Target, a Thoeris anti-defense 2-like domain-containing protein from Lactobacillaceae: MKISKAIKEAQKSGRGIARHSNEPRPCIYIPTNTSAGIIVLPNYQQAFVRWAPSLDDLTAKDWFVIG

Starting nanobody (VHH): QVQLQESGGGLVQPGGSLRLSCAASGFTSGSILESWVRQAPGEGREWVSSIIRSNGQTYYADSVKGRFTIARDNVKNTLYLLMDSLKSDDTAVYYCAKDRSRGSPYSYKFYWGQGTQVTVSS

Modelled complex:
Amino acid sequence: MKISKAIKEAQKSGRGIARHSNEPRPCIYIPTNTSAGIIVLPNYQQAFVRWAPSLDDLTAKDWFVIG
Amino acid sequence: QVQLQESGGGLVQPGGSLRLSCAASGFTSGSILESWVRQAPGEGREWVSSIIRSNGQTYYADSVKGRFTIARDNVKNTLYLLMDSLKSDDTAVYYCAKDRSRGSPYSYKFYWGQGTQVTVSS
Repeated sequence: MKISKAIKEAQKSGRGIARHSNEPRPCIYIPTNTSAGIIVLPNYQQAFVRWAPSLDDLTAKDWFVIG
Repeated sequence: QVQLQESGGGLVQPGGSLRLSCAASGFTSGSILESWVRQAPGEGREWVSSIIRSNGQTYYADSVKGRFTIARDNVKNTLYLLMDSLKSDDTAVYYCAKDRSRGSPYSYKFYWGQGTQVTVSS
């Protein structure tokens, strides 16, 4: 799905989003409406705040809900 | 088995204060992100505040910044939300959310409590 739809679905369920093209170890993104913005979990151990998406990420159609 | 239980909700007048608590049992390690998330009737979930376990950094929704404080007691493994200057718009069910990671994206999961009701009315 497109990123905007994935974000909306993840917010409803309180979950994260990821890309199928990055499997089997995709980065997990947690969309929040706080000053943390979208939180990035690249290694499932540490969190980085305020994700800076690439154009490729914003235009991708392979987003899915995870978590 | 992880279980989360919120407490401290109730009915309060505008301008009042409450402290919410979230007790965790069955699992206390592996949490990266701990949060308070609220849901008003007929609306989606809104992230209120988050704390990152590794560095203690805290983040807030603009709607609660300066009024709410997230804090953690590492000894008791308890998450708190201190709410001051409460407004009618703060009326919602407040959920505690904690993640758990076992080093795999497919084992990564958020755990949610049952919620505690906060009602702010004049």

The site centres on the target's hydrophobic strand residues I28, I30, I39 and L41. Around them lie target F64 and I66 and the loop stretches E23 to P26, T32 to A36 and N43 to R50. The binder meets this surface with all three CDRs and framework residues W47, Y60 and W112. Numbering is sequential along each chain, not an antibody scheme. All structures are predicted, and the binding outcomes are computed from them rather than measured.

The first candidate is I52A+Y108I. In the starting binder, I52 of CDR2 rests on target A47, and Y108 of CDR3 covers target I28, I30 and L41. Predicted affinity falls sharply. No reliable pose emerges, possibly because both smaller side chains leave hydrophobic surface uncovered.

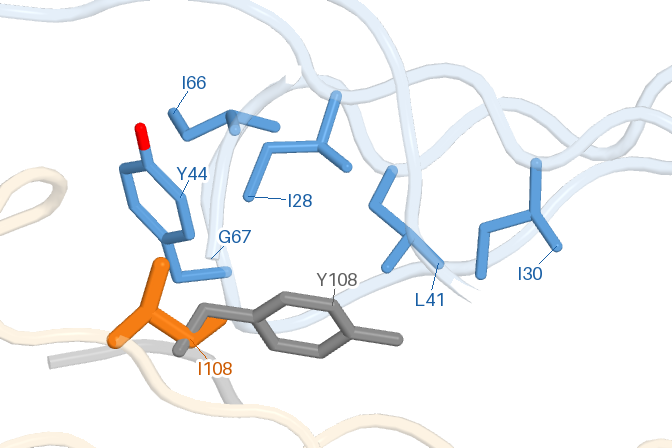
Y108I beside target I28, I30 and L41, with the old side chain gray, the new one orange and target residues blue. The close-ups each come from a single predicted structure, whose polar contacts are dashed; the text counts only contacts that most of the models share.

L33I+P105A also begins from the starting design, where L33 of CDR1 touches target I39 and P105 of CDR3 sits against target P26 and Y44. Predicted affinity increases, and this becomes the running best. I33 reaches target L41 as well as I39, A105 keeps the proline's partners, and binder Y106 adds packing against target E23. The branched isoleucine may fit the strands better, or alanine may relax the loop, but their effects cannot be separated.

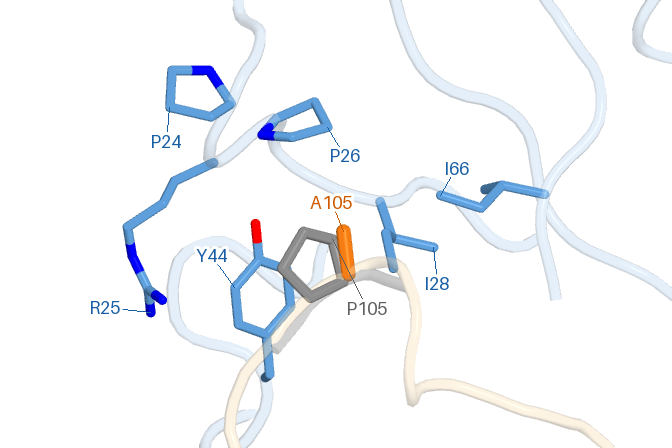
P105A near target P26, I28 and Y44.

I32S+A105I alters I32 of CDR1, now lying against target Y44 and Q45, and the alanine beside target P26 and Y44. This candidate is predicted to bind much worse. S32 hydrogen-bonds to the target Y44 backbone, while I105 touches target P26, I28 and I66 and bonds to Y44 through its own backbone. However, binder S101 and G103 lose their hydrogen bonds and Y106 leaves target I66, suggesting that bulk at 105 displaces its neighbours.

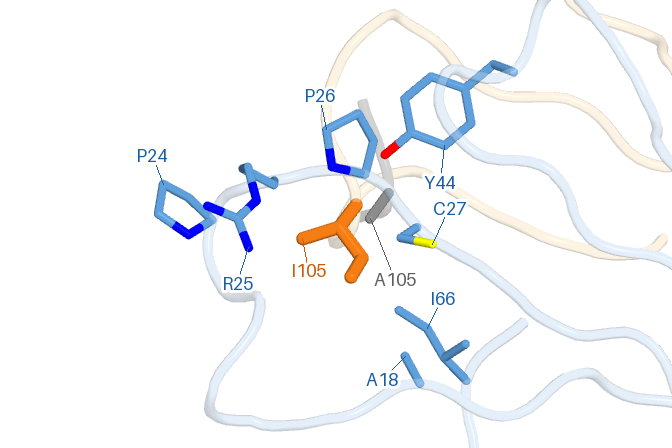
A105I among target P26, Y44 and I66.

In I52N+D99E, the swaps replace the isoleucine on target A47 and a CDR3 aspartate that only grazes target L41. Predicted affinity decreases greatly. The complex cannot be modelled with confidence, so contacts offer no explanation, though a polar amide may be a poor partner for alanine's methyl group.

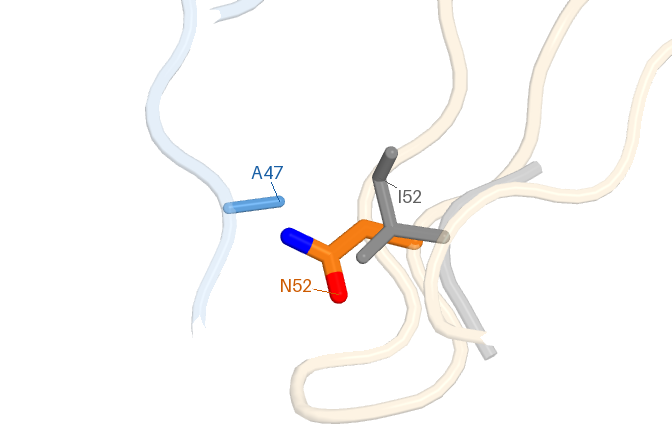
I52N next to target A47.

Y59V+Y108D replaces two binder tyrosines: Y59 of CDR2, which spans target S35, A36 and V49, and Y108, over the hydrophobic strands. The result is a large fall in predicted affinity. The binder's placement is uncertain, but burying aspartate among aliphatic residues is likely costly, and valine lacks the ring's reach.

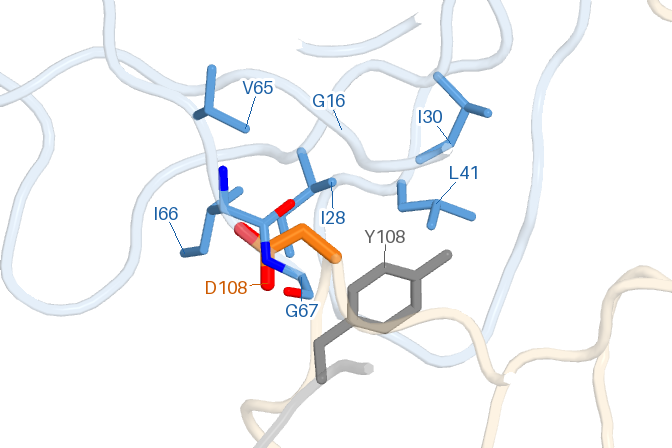
Y108D, overlaid on the earlier pose, with target I28, I30 and L41.

G103R+Y106H changes CDR3, where the G103 backbone bonds to target R25, and Y106 bonds to target E23 while lying against E23 and I66. Predicted affinity rises greatly, and both swaps join the running best. R103 keeps the backbone bond, and H106 keeps the E23 bond while contacting target F64 and I66. Binder I32 trades target Y44 for L41, Q46 and A47, and binder S101 releases Y44. The benefit may come from the loops settling differently, and neither swap can be credited alone.

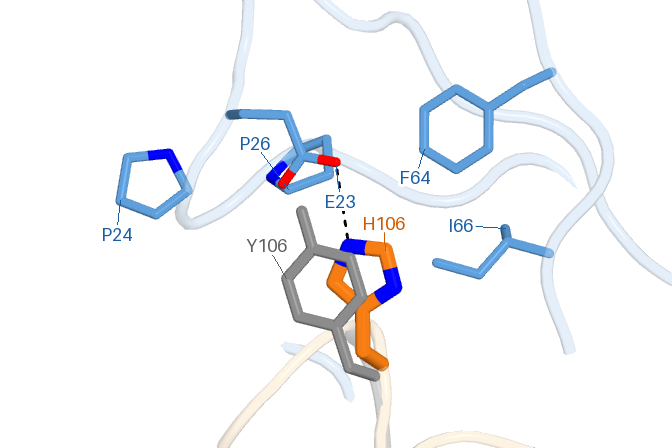
Y106H with target E23, F64 and I66.

Next comes I33D+I52F. Binder I33 sits on target I39, L41 and A47, and binder I52 shares A47. The pair is predicted to bind far worse. No dependable pose is found; a charge in the hydrophobic patch and crowding by phenylalanine are both plausible causes.

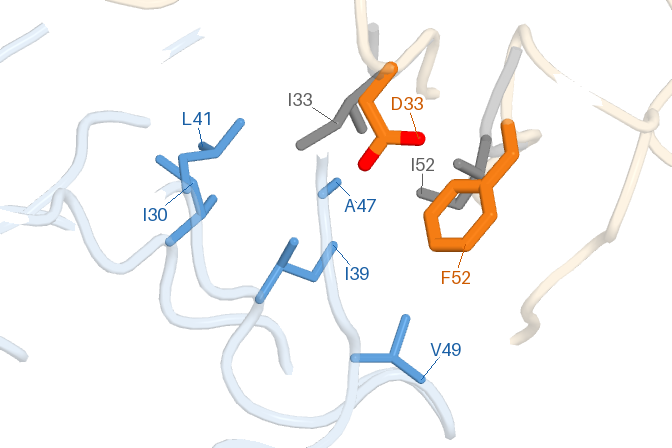
I33D+I52F, overlaid on the earlier pose, with target I39, L41 and A47.

Y59L+H106Y exchanges the ring on target S35, A36 and V49 and reverts the histidine at target E23, F64 and I66. Predicted affinity falls steeply. Y106 retains the histidine's contacts, but L59 only brushes target V49, the binder shifts, and its W47 loses target T32 and N33. This points tentatively to the missing ring at 59.

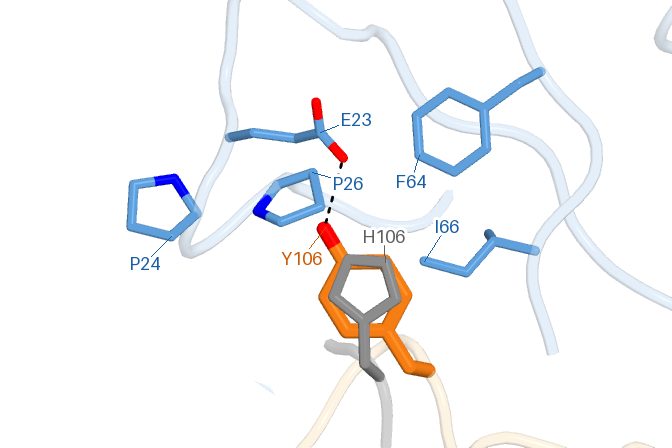
H106Y with target E23, F64 and I66.

Y59V+Y108R changes the same CDR2 tyrosine along with Y108, which now rests on target I28 and L41. There is a large decrease in predicted affinity. The model gives no trustworthy pose, and arginine's positive charge probably suits these strands no better than a negative one.

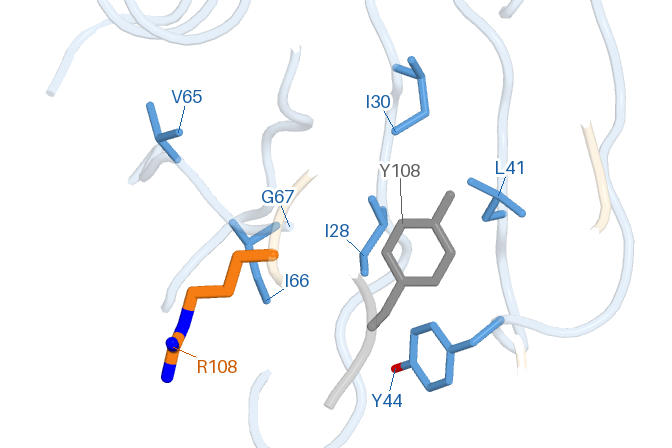
Y108R, overlaid on the earlier pose, with target I28, I30 and L41.

R103D+A105N involves the residue whose backbone bonds to target R25 and the alanine nestled against target P26, I28 and Y44. It is predicted to bind much worse. Neither new residue holds a stable contact, and binder R102 loses its backbone bonds to target Y44 and Q45. Asparagine may be too polar for the alanine's niche, and aspartate may be repelled by target E23.

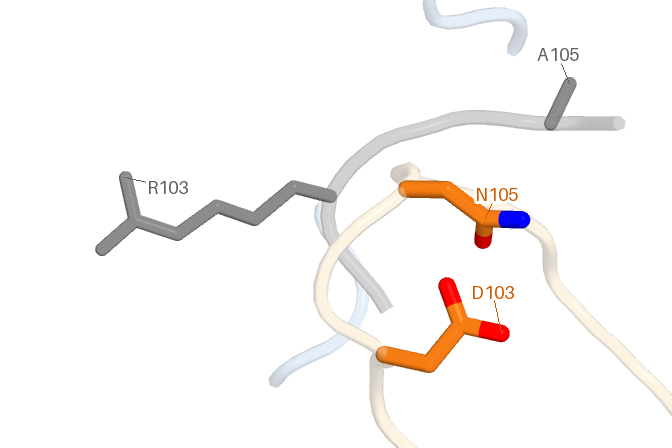
R103D+A105N, with the earlier binder overlaid on the new pose and no target residue near enough to draw.

With I33L+A105D, the starting leucine returns in place of the isoleucine on target I39, L41 and A47, and an acid replaces the alanine at target P26, I28 and Y44. Predicted affinity decreases sharply. L33 touches target I30 and I39, D105 finds no lasting partner, and binder I32 slips from target Q46 and A47. The cost of stripping water from a carboxylate may keep D105 off the surface.

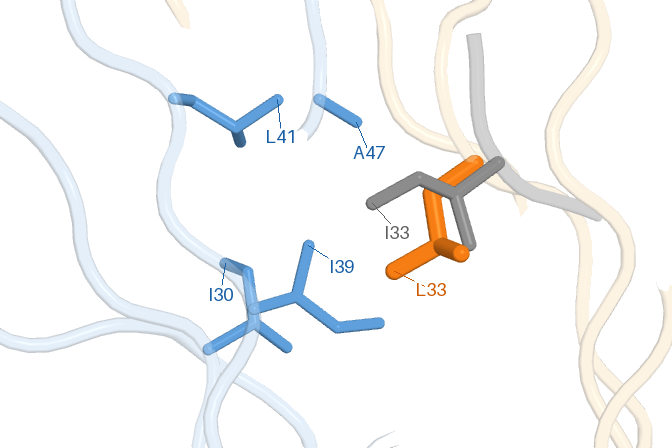
I33L among target I30, I39, L41 and A47.

I32E+Y59F puts a charge where I32 contacts target L41, Q45, Q46 and A47, and removes the hydroxyl from the tyrosine on target S35, A36 and V49. Predicted affinity falls a long way. E32 touches only target Y44, F59 only target A47, and binder Y60 loses a bond to target S35. Glutamate may avoid the nonpolar contacts, and a ring alone may not suffice at 59.

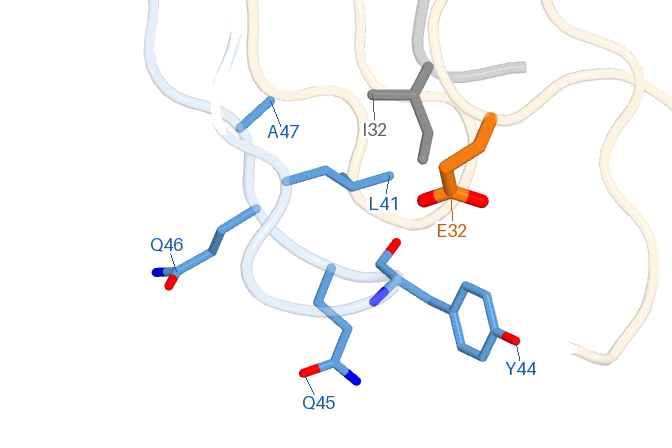
I32E beside target L41 and Y44 to A47.

R102G+A105D acts on R102, whose backbone bonds to target Y44 and Q45, and again on the alanine at target P26, I28 and Y44. This candidate is predicted to bind far worse. Neither replacement stays in contact with the target. Glycine could in principle make the same bonds, so added flexibility or the charge at 105 may be unseating the loop.

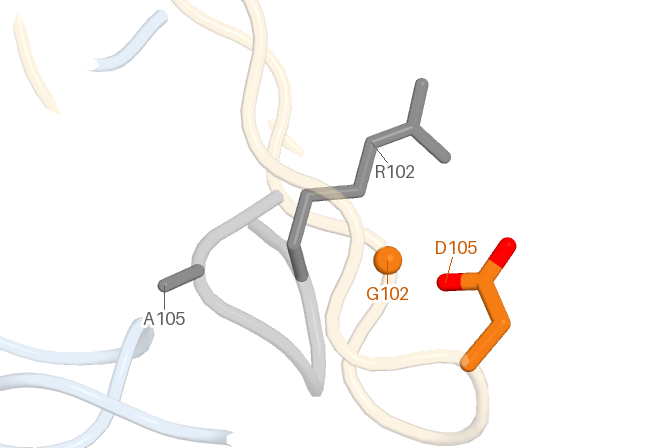
R102G+A105D, with the earlier binder overlaid on the new pose and no target residue near enough to draw.

I33L+Y59Q pairs swaps at the isoleucine on target I39, L41 and A47 and the tyrosine on target S35, A36 and V49. A steep decrease in predicted affinity follows. L33 loses target L41, and Q59 gives up the ring's packing for a bond to the target A47 backbone. Binder Y60 and R102 also lose backbone bonds, which one new polar contact seems unable to repay.

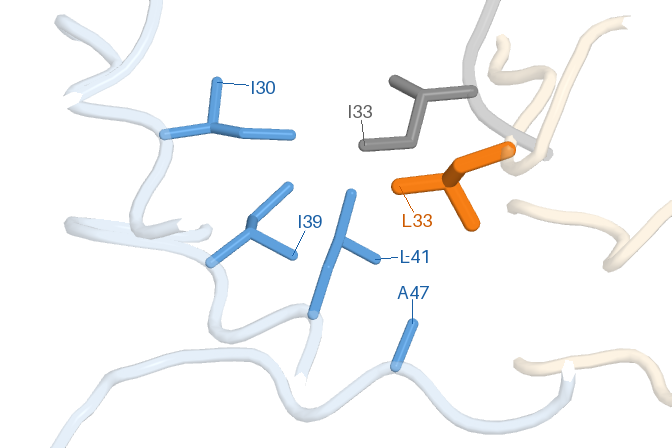
I33L facing target I30, I39, L41 and A47.

R103V+A105Y replaces the arginine whose backbone meets target R25 and the alanine on target P26, I28 and Y44. Predicted affinity decreases greatly. V103 preserves the backbone bond, while Y105 bonds to target E23 and spreads as far as F64 and I66. Binder H106 loses those same three partners, so the tyrosine appears to gain its contacts at its neighbour's expense.

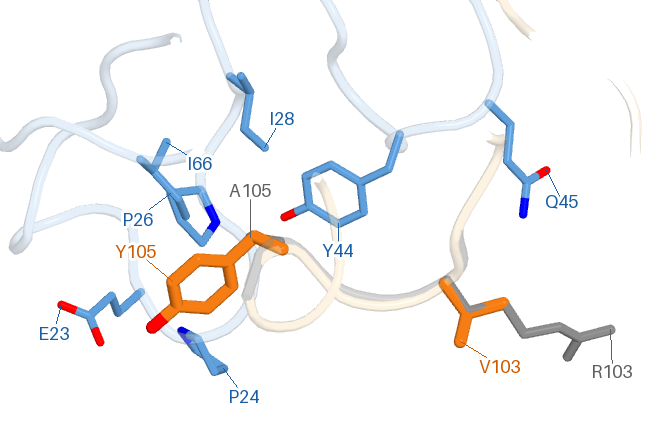
R103V+A105Y with target E23, P26, I28, Y44 and I66.

I32S+R103S places serines at the isoleucine on target L41 and Q45 to A47 and at the arginine bonded to target R25. It is predicted to bind much worse. S103 retains the backbone bond, whereas S32 touches only target Q45 and bonds to its backbone. Lost hydrophobic packing at 32 is a likely cause, though a role for the arginine side chain remains possible.

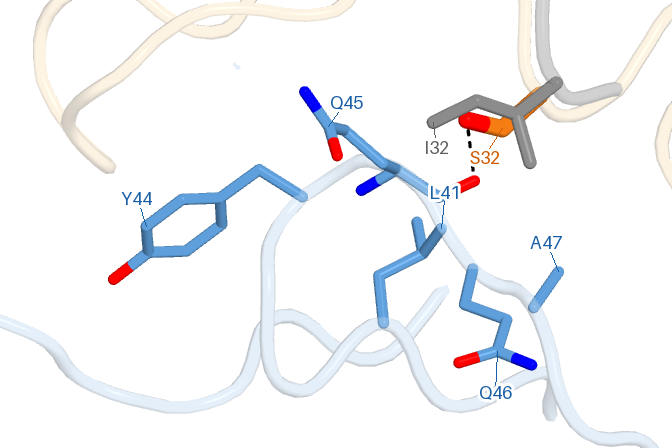
I32S beside target L41 and Y44 to A47.

The overall best, predicted to bind far better than the start, is L33I+G103R+P105A+Y106H: QVQLQESGGGLVQPGGSLRLSCAASGFTSGSIIESWVRQAPGEGREWVSSIIRSNGQTYYADSVKGRFTIARDNVKNTLYLLMDSLKSDDTAVYYCAKDRSRRSAHSYKFYWGQGTQVTVSS

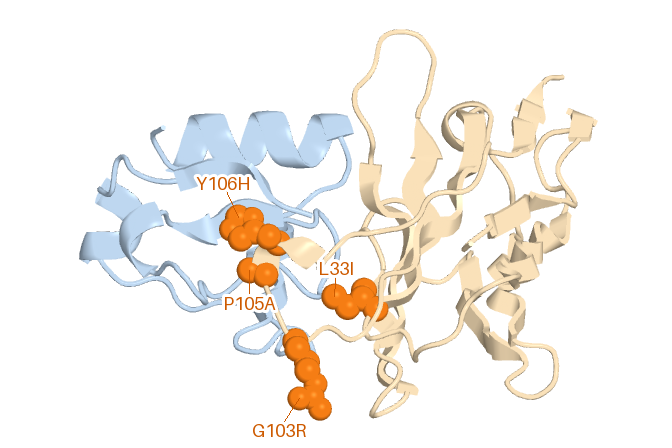
The final complex, with the target pale blue, the binder pale orange and side chains that differ from the start as orange spheres.

Because every candidate carries two swaps, preferences at single positions are inferences. The predictions favor hydrophobic cover for target I28, I39, L41 and A47, supplied by binder isoleucines at 32, 33 and 52 and tyrosine at 108. They also favor tyrosine at 59 against target S35, A36 and V49, beside the backbone bonds made by binder W47 and Y60.

In CDR3, the favored arrangement has arginines at 102 and 103 bonding through their backbones, a small alanine at 105, and histidine at 106 reaching target E23, F64 and I66. The predictions argue against polar or charged side chains at the hydrophobic positions, against removing either interface tyrosine at 59 or 108, and against bulk at 105, even when it brings extra contacts.